Biochemist: The target is a tetratricopeptide repeat protein from uncultured Ruegeria sp.

Target sequence: MAHRLVRNFKLMRVQSLCRKGKYDRARSITRELLSENPFSIGYNMLLADVGLFSGDLCSAKQQYTVTKEMLEKNPPKSKDDEAYYSAYLDFRVLAIECHILGSTLPPWDDFAALLNELDANRMIKRLFQLP

Starting minibinder: EDRFIRLLDPLLPILRYLKRRFYDDDDDDDDDEFEKVYKQAIKLLDELEKLVEKMVKKGDVDRESLREFLEVLQEFFDLVDNNPEFYYFFSYFF

Structural biologist: All structures and binding effects here are predictions, so experiments might show something different.

Biochemist: The first trial is P10A/S91A. Binder Pro10, in helix 1, rests on target Phe91, and loop residue Ser91 hydrogen-bonds to target Gln15. Does the pair improve binding?

Structural biologist: Yes, predicted binding improves greatly, making this the parent for subsequent substitutions. Ala10 keeps the contact, while Ala91 loses the hydrogen bond. Removing proline may steady the helix, though neither substitution is tested alone.

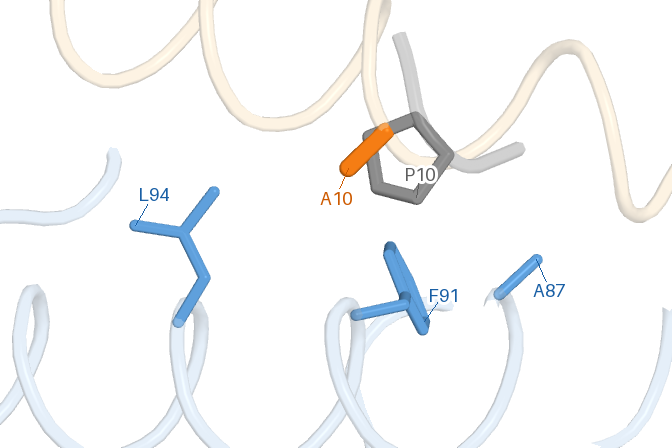
P10A, with the old side chain gray, the new one orange, and target Ala87, Phe91 and Leu94 blue. In every panel, a dashed line is a polar contact in that particular model; the description keeps to bonds found in a majority of the models.

Biochemist: Binder Leu7, in helix 1, nestles among target Leu94, Ala95, Cys98, Thr104 and Phe128; loop residue Tyr92 touches target Gln15. How would L7W/Y92K change the interaction?

Structural biologist: It would weaken it sharply, the model predicts. Trp7 reaches target Phe91 but loses Ala95, Cys98 and Thr104, and Lys92 makes backbone hydrogen bonds to target Tyr88 and Arg92. Tryptophan may be too bulky here.

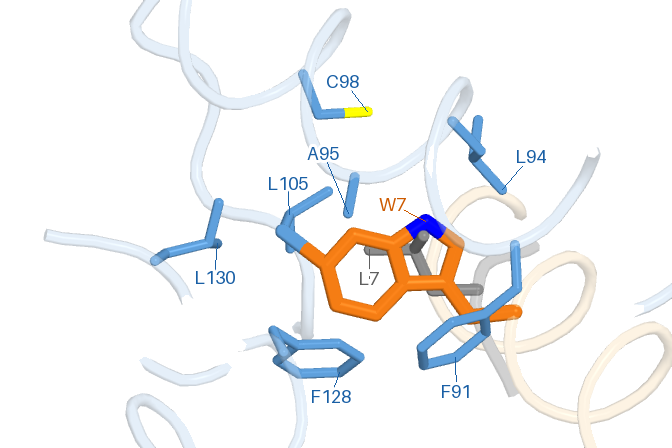
L7W beside target Phe91, Leu94, Cys98 and Phe128.

Biochemist: Binder Glu35, in helix 2, has no lasting contact, while Leu66, in helix 3, meets target Trp108, Phe111 and Leu114. Is E35Y/L66Y going to bind worse?

Structural biologist: Yes, worse in the prediction. Tyr35 stays unengaged, and Tyr66 trades those hydrophobic partners for target Pro106, suggesting leucine fits that patch better.

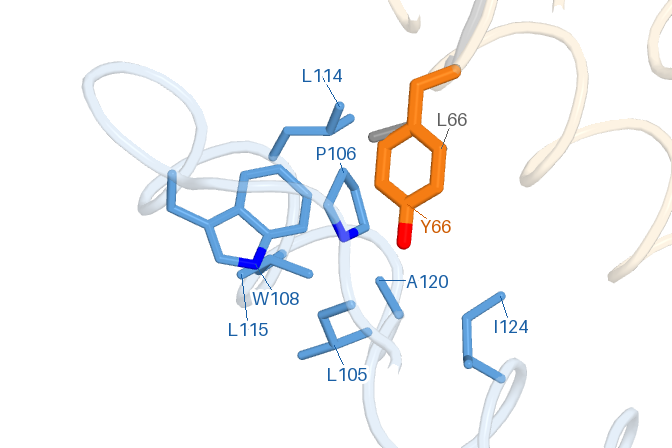
L66Y with target Pro106, Trp108 and Leu114.

Biochemist: Binder Pro13, in helix 1, touches target Ala87, and Tyr92 touches target Gln15. Should I expect P13Y/Y92N to leave binding intact, or change it?

Structural biologist: Expect a change for the worse. Tyr13 adds target Ala83, while Asn92 leaves target Gln15 for Tyr88 and Arg92. Losing the aromatic ring at 92 may outweigh the added contact.

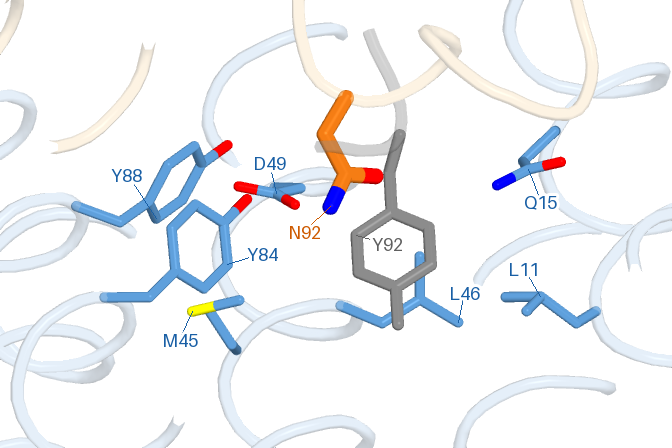
Y92N near target Gln15 and Tyr88.

Biochemist: Binder Arg3, in helix 1, lies against target Cys98 and Leu101; Phe34, in helix 2, meets target Leu5. Would you tag R3K/F34L better, worse or a tie?

Structural biologist: A predicted tie, so the parent stays. Lys3 keeps target Cys98 and hydrogen-bonds to the backbone of Ser103, while Leu34 disengages. Lysine plausibly stands in for arginine, and the Phe34 contact may matter little.

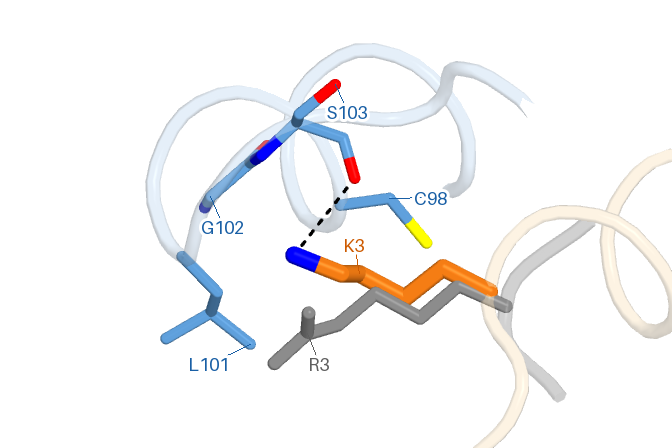
R3K beside target Cys98, Leu101 and Ser103.

Biochemist: In helix 1, Phe4 contacts target Pro106, Ile124 and Phe128, and Leu11 contacts target Phe91 and Leu127. Does F4E/L11I improve binding?

Structural biologist: No, it makes predicted binding much worse. Ile11 keeps both partners, but Glu4 only grazes target Pro106 and Pro107. Putting a charge in place of a ring on this hydrophobic patch is the likelier cause.

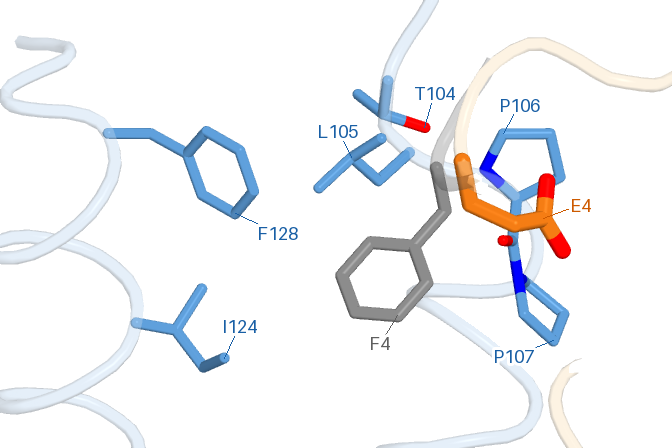
F4E with target Pro106, Ile124 and Phe128.

Biochemist: Binder Leu11 meets target Phe91 and Leu127. Further along helix 1, Tyr17 touches target Asp80 and Tyr84 and hydrogen-bonds to Asp81; loop residue Asp29 brushes target Met1. How would L11F/Y17N/D29Y change the interaction?

Structural biologist: It is predicted to strengthen it, and this becomes the parent. Phe11 adds target Phe128, Asn17 keeps only target Tyr84, and Tyr29 skims target Leu5. Fuller aromatic packing at 11 could explain the gain, but the substitutions can't be separated.

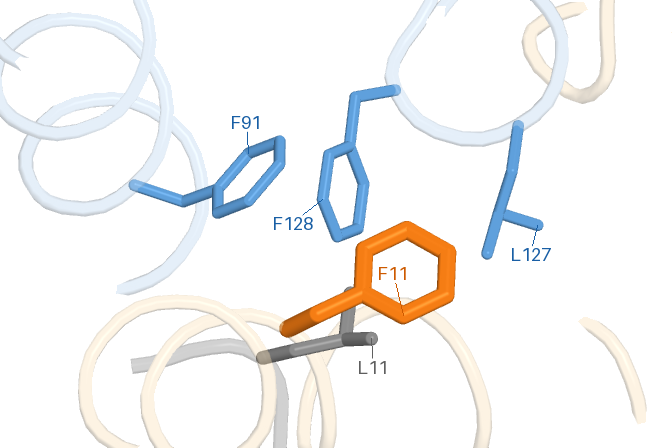
L11F among target Phe91, Leu127 and Phe128.

Biochemist: Binder Asp81, in helix 3, forms a salt bridge with target Arg126, and Tyr92 rests on target Gln15. Is D81Q/Y92R going to bind worse?

Structural biologist: Yes, far worse as modelled. Gln81 instead meets target Asn121 and Met123, and Arg92 reaches target Gly42, Met45 and Tyr88. The binder shifts, pulling its Phe4 off its usual partners. That and the lost salt bridge probably both hurt.

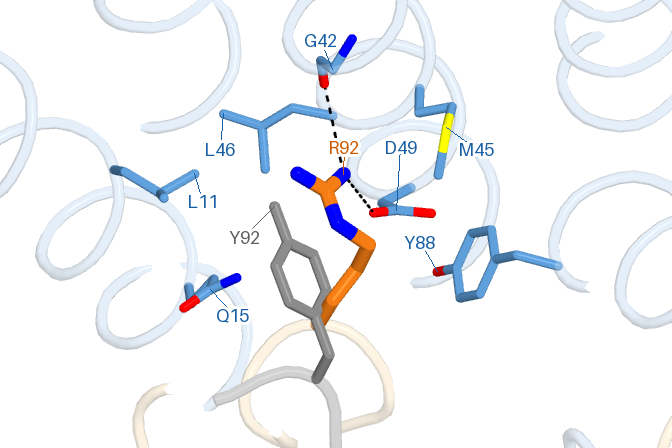
Y92R near target Gly42, Met45 and Tyr88.

Biochemist: Binder Arg3 touches target Cys98; Leu70, in helix 3, meets target Leu118, Ala120 and Ile124; Tyr92 meets target Gln15. Should I expect R3P/L70I/Y92R to leave binding intact?

Structural biologist: Expect a large change for the worse. The binder moves: Pro3 scarcely reaches target Cys98, Ile70 slides toward target Phe111 and Leu114, and Arg92 lies on target Met45, Tyr84 and Tyr88. Proline and beta-branched isoleucine may suit these helices poorly.

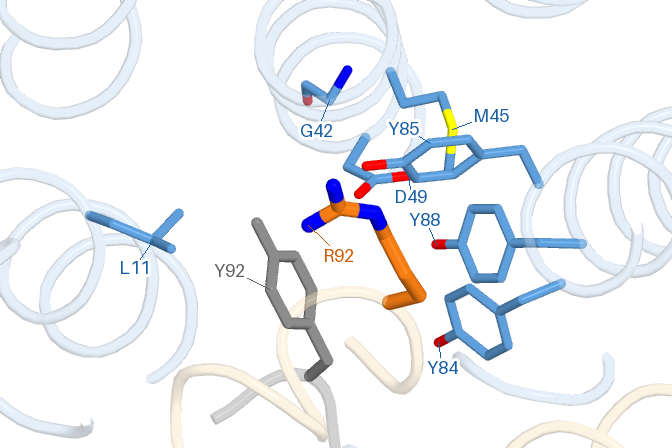
Y92R with target Met45, Tyr84 and Tyr88.

Biochemist: Binder Leu8, in helix 1, grazes target Phe128, while loop residues Tyr87 and Tyr92 contact target Arg19 and Gln15, respectively. Is L8A/Y87H/Y92L better, worse or a tie?

Structural biologist: Worse, by prediction. Ala8 remains peripheral, His87 hydrogen-bonds to target Arg19, and Leu92 moves onto target Tyr88 and Gln129. The new contacts apparently don't repay packing lost elsewhere, including binder Tyr88 on target Met12.

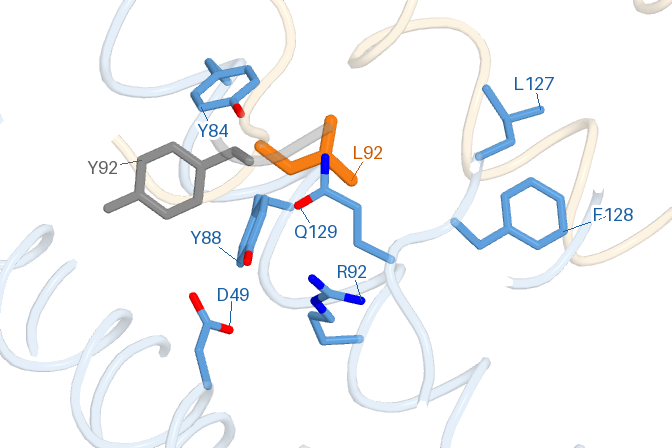
Y92L beside target Tyr84, Tyr88 and Gln129.

Biochemist: Binder Tyr92 sits on target Gln15, and terminal Phe94 brushes target Arg19, Arg126 and Gln129. Does Y92R/F94M improve binding?

Structural biologist: No, computed binding is worse. Arg92 makes only glancing contact, and Met94 nothing persistent. Aromatic rings may seat this tail better than flexible side chains.

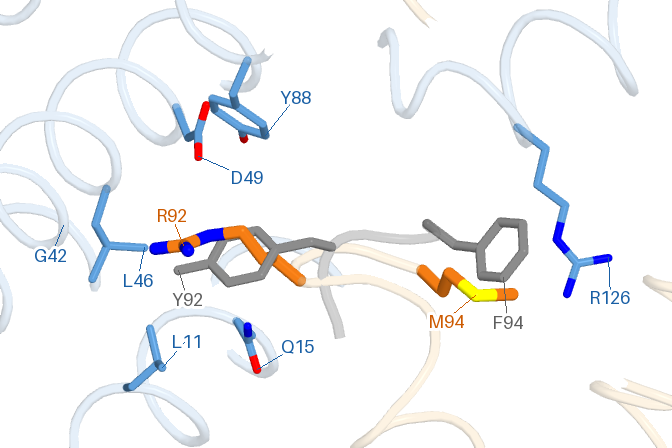
Y92R/F94M with target Gln15, Tyr88 and Arg126.

Biochemist: Binder Arg3 contacts target Cys98, and Asn17 contacts target Tyr84. How would R3P/N17Y change the interaction?

Structural biologist: It would weaken it greatly in the model. Pro3 moves to target Ser103, and Tyr17 regains its original contacts, but binder Phe11 loses target Phe128. Proline, lacking a backbone amide hydrogen and arginine's reach, may alter how helix 1 sits.

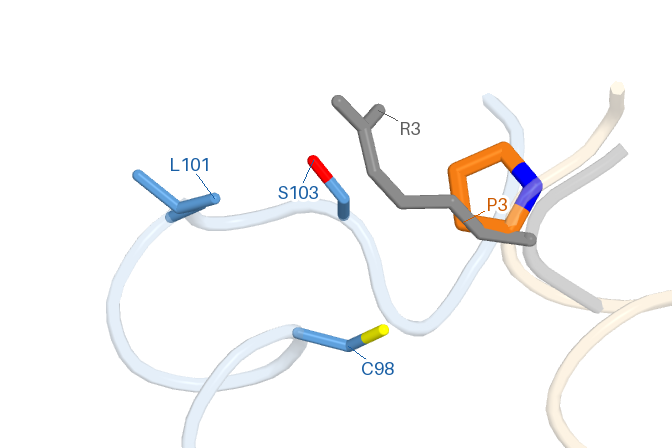
R3P near target Cys98, Leu101 and Ser103.

Biochemist: Binder Tyr87 leans on target Arg19, and Tyr92 on target Gln15. Is Y87Q/Y92Q going to bind worse?

Structural biologist: Yes, much worse is the prediction. Gln87 hardly reaches target Arg19, while Gln92 hydrogen-bonds to target Tyr84 and rests on Tyr88. Glutamine seems a poor replacement for these broad rings.

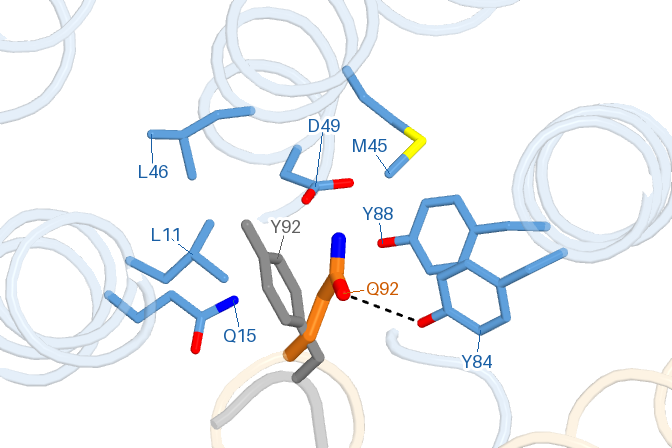
Y92Q beside target Gln15, Tyr84 and Tyr88.

Biochemist: Binder Ala10, Asn17 and loop residue Val61 touch target Phe91, Tyr84 and Phe111, respectively. Should I expect A10R/N17Y/V61A to leave binding intact, or change it?

Structural biologist: Expect it to worsen. Arg10 adds a salt bridge to target Asp90 and Tyr17 keeps target Tyr84, but Ala61 nearly loses contact. The binder repositions, and packing lost at its Phe4 and Leu7 may outweigh the bridge.

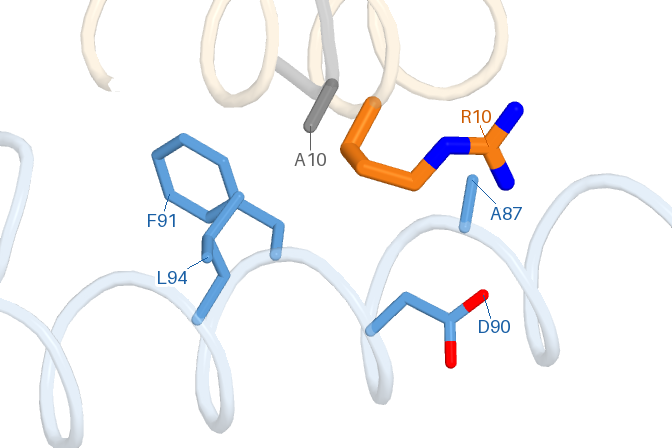
A10R with target Asp90 and Phe91.

Biochemist: Binder Asn17 meets target Tyr84, and loop residue Asp25 skims target Arg4. How would you tag N17S/D25N: better, worse or tie?

Structural biologist: Worse, as computed. Ser17 keeps its partner, Asn25 disengages, and binder Phe11 loses target Phe128. Removing a negative charge near arginine might contribute, but the local contacts don't clearly explain it.

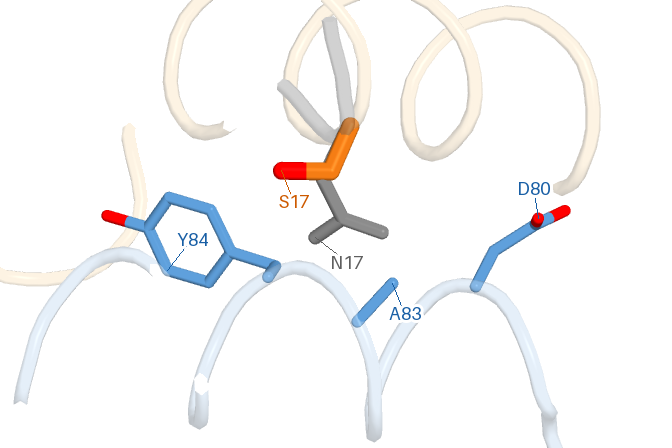
N17S near target Asp80, Ala83 and Tyr84, with the old binder superimposed on the new pose.

Biochemist: Binder Leu70 touches target Leu118, Ala120 and Ile124, its neighbour Glu71 touches target Leu118, and Tyr92 touches target Gln15. Does L70I/E71I/Y92G improve binding?

Structural biologist: No, predicted binding is far worse. Both isoleucines keep those contacts, and Ile70 adds target Met123, but Gly92 has no stable partner. Glycine may loosen the tail, and adjacent beta-branched residues may destabilize helix 3.

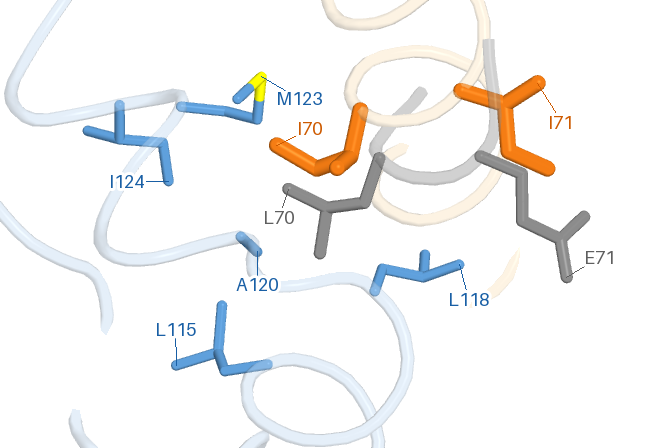
L70I/E71I beside target Leu118, Ala120, Met123 and Ile124.

Biochemist: Which design is best overall?

Structural biologist: The one carrying P10A/L11F/Y17N/D29Y/S91A, which is predicted to bind far better than the start.

Its sequence: EDRFIRLLDAFLPILRNLKRRFYDDDDDYDDDEFEKVYKQAIKLLDELEKLVEKMVKKGDVDRESLREFLEVLQEFFDLVDNNPEFYYFFAYFF

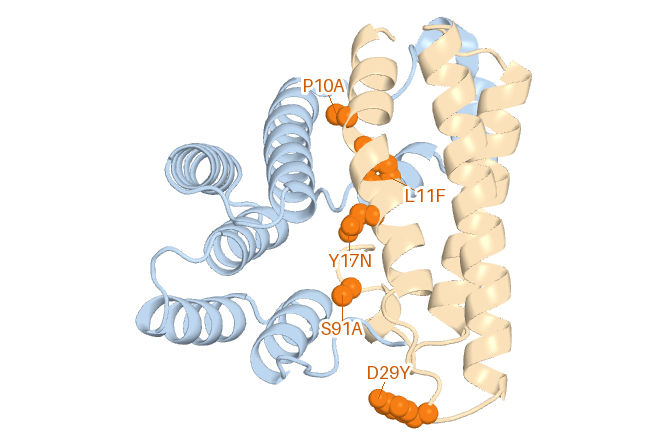
The final complex, with the target pale blue, the binder pale orange and side chains that differ from the start as orange spheres.

Biochemist: What does this target want from a binder?

Structural biologist: The predictions favor hydrophobic faces on two helices. In helix 1, that means aromatic Phe4 against target Pro106 and Ile124, Leu7 against target Leu94 and Ala95, small Ala10 on target Phe91, and Phe11 reaching target Phe128. In helix 3, they favor leucines at 66 and 70, covering target Phe111, Leu114 and Leu118. Binder Leu73 and Phe77, never varied, cover target Met123 and Leu127.

At the edges, the preferred design has a long basic side chain at 3, asparagine at 17, salt bridges from binder Arg67 and Asp81 to target Glu117 and Arg126, and tyrosines at 87 and 92 against target Arg19 and Gln15.

Every variant replacing binder Tyr92 fares worse in the predictions. They also argue against proline at 3, an acid at 4, larger rings at 7 or 66, and gaining polar contacts at the expense of packing. Since substitutions always come in groups, each preference remains an inference.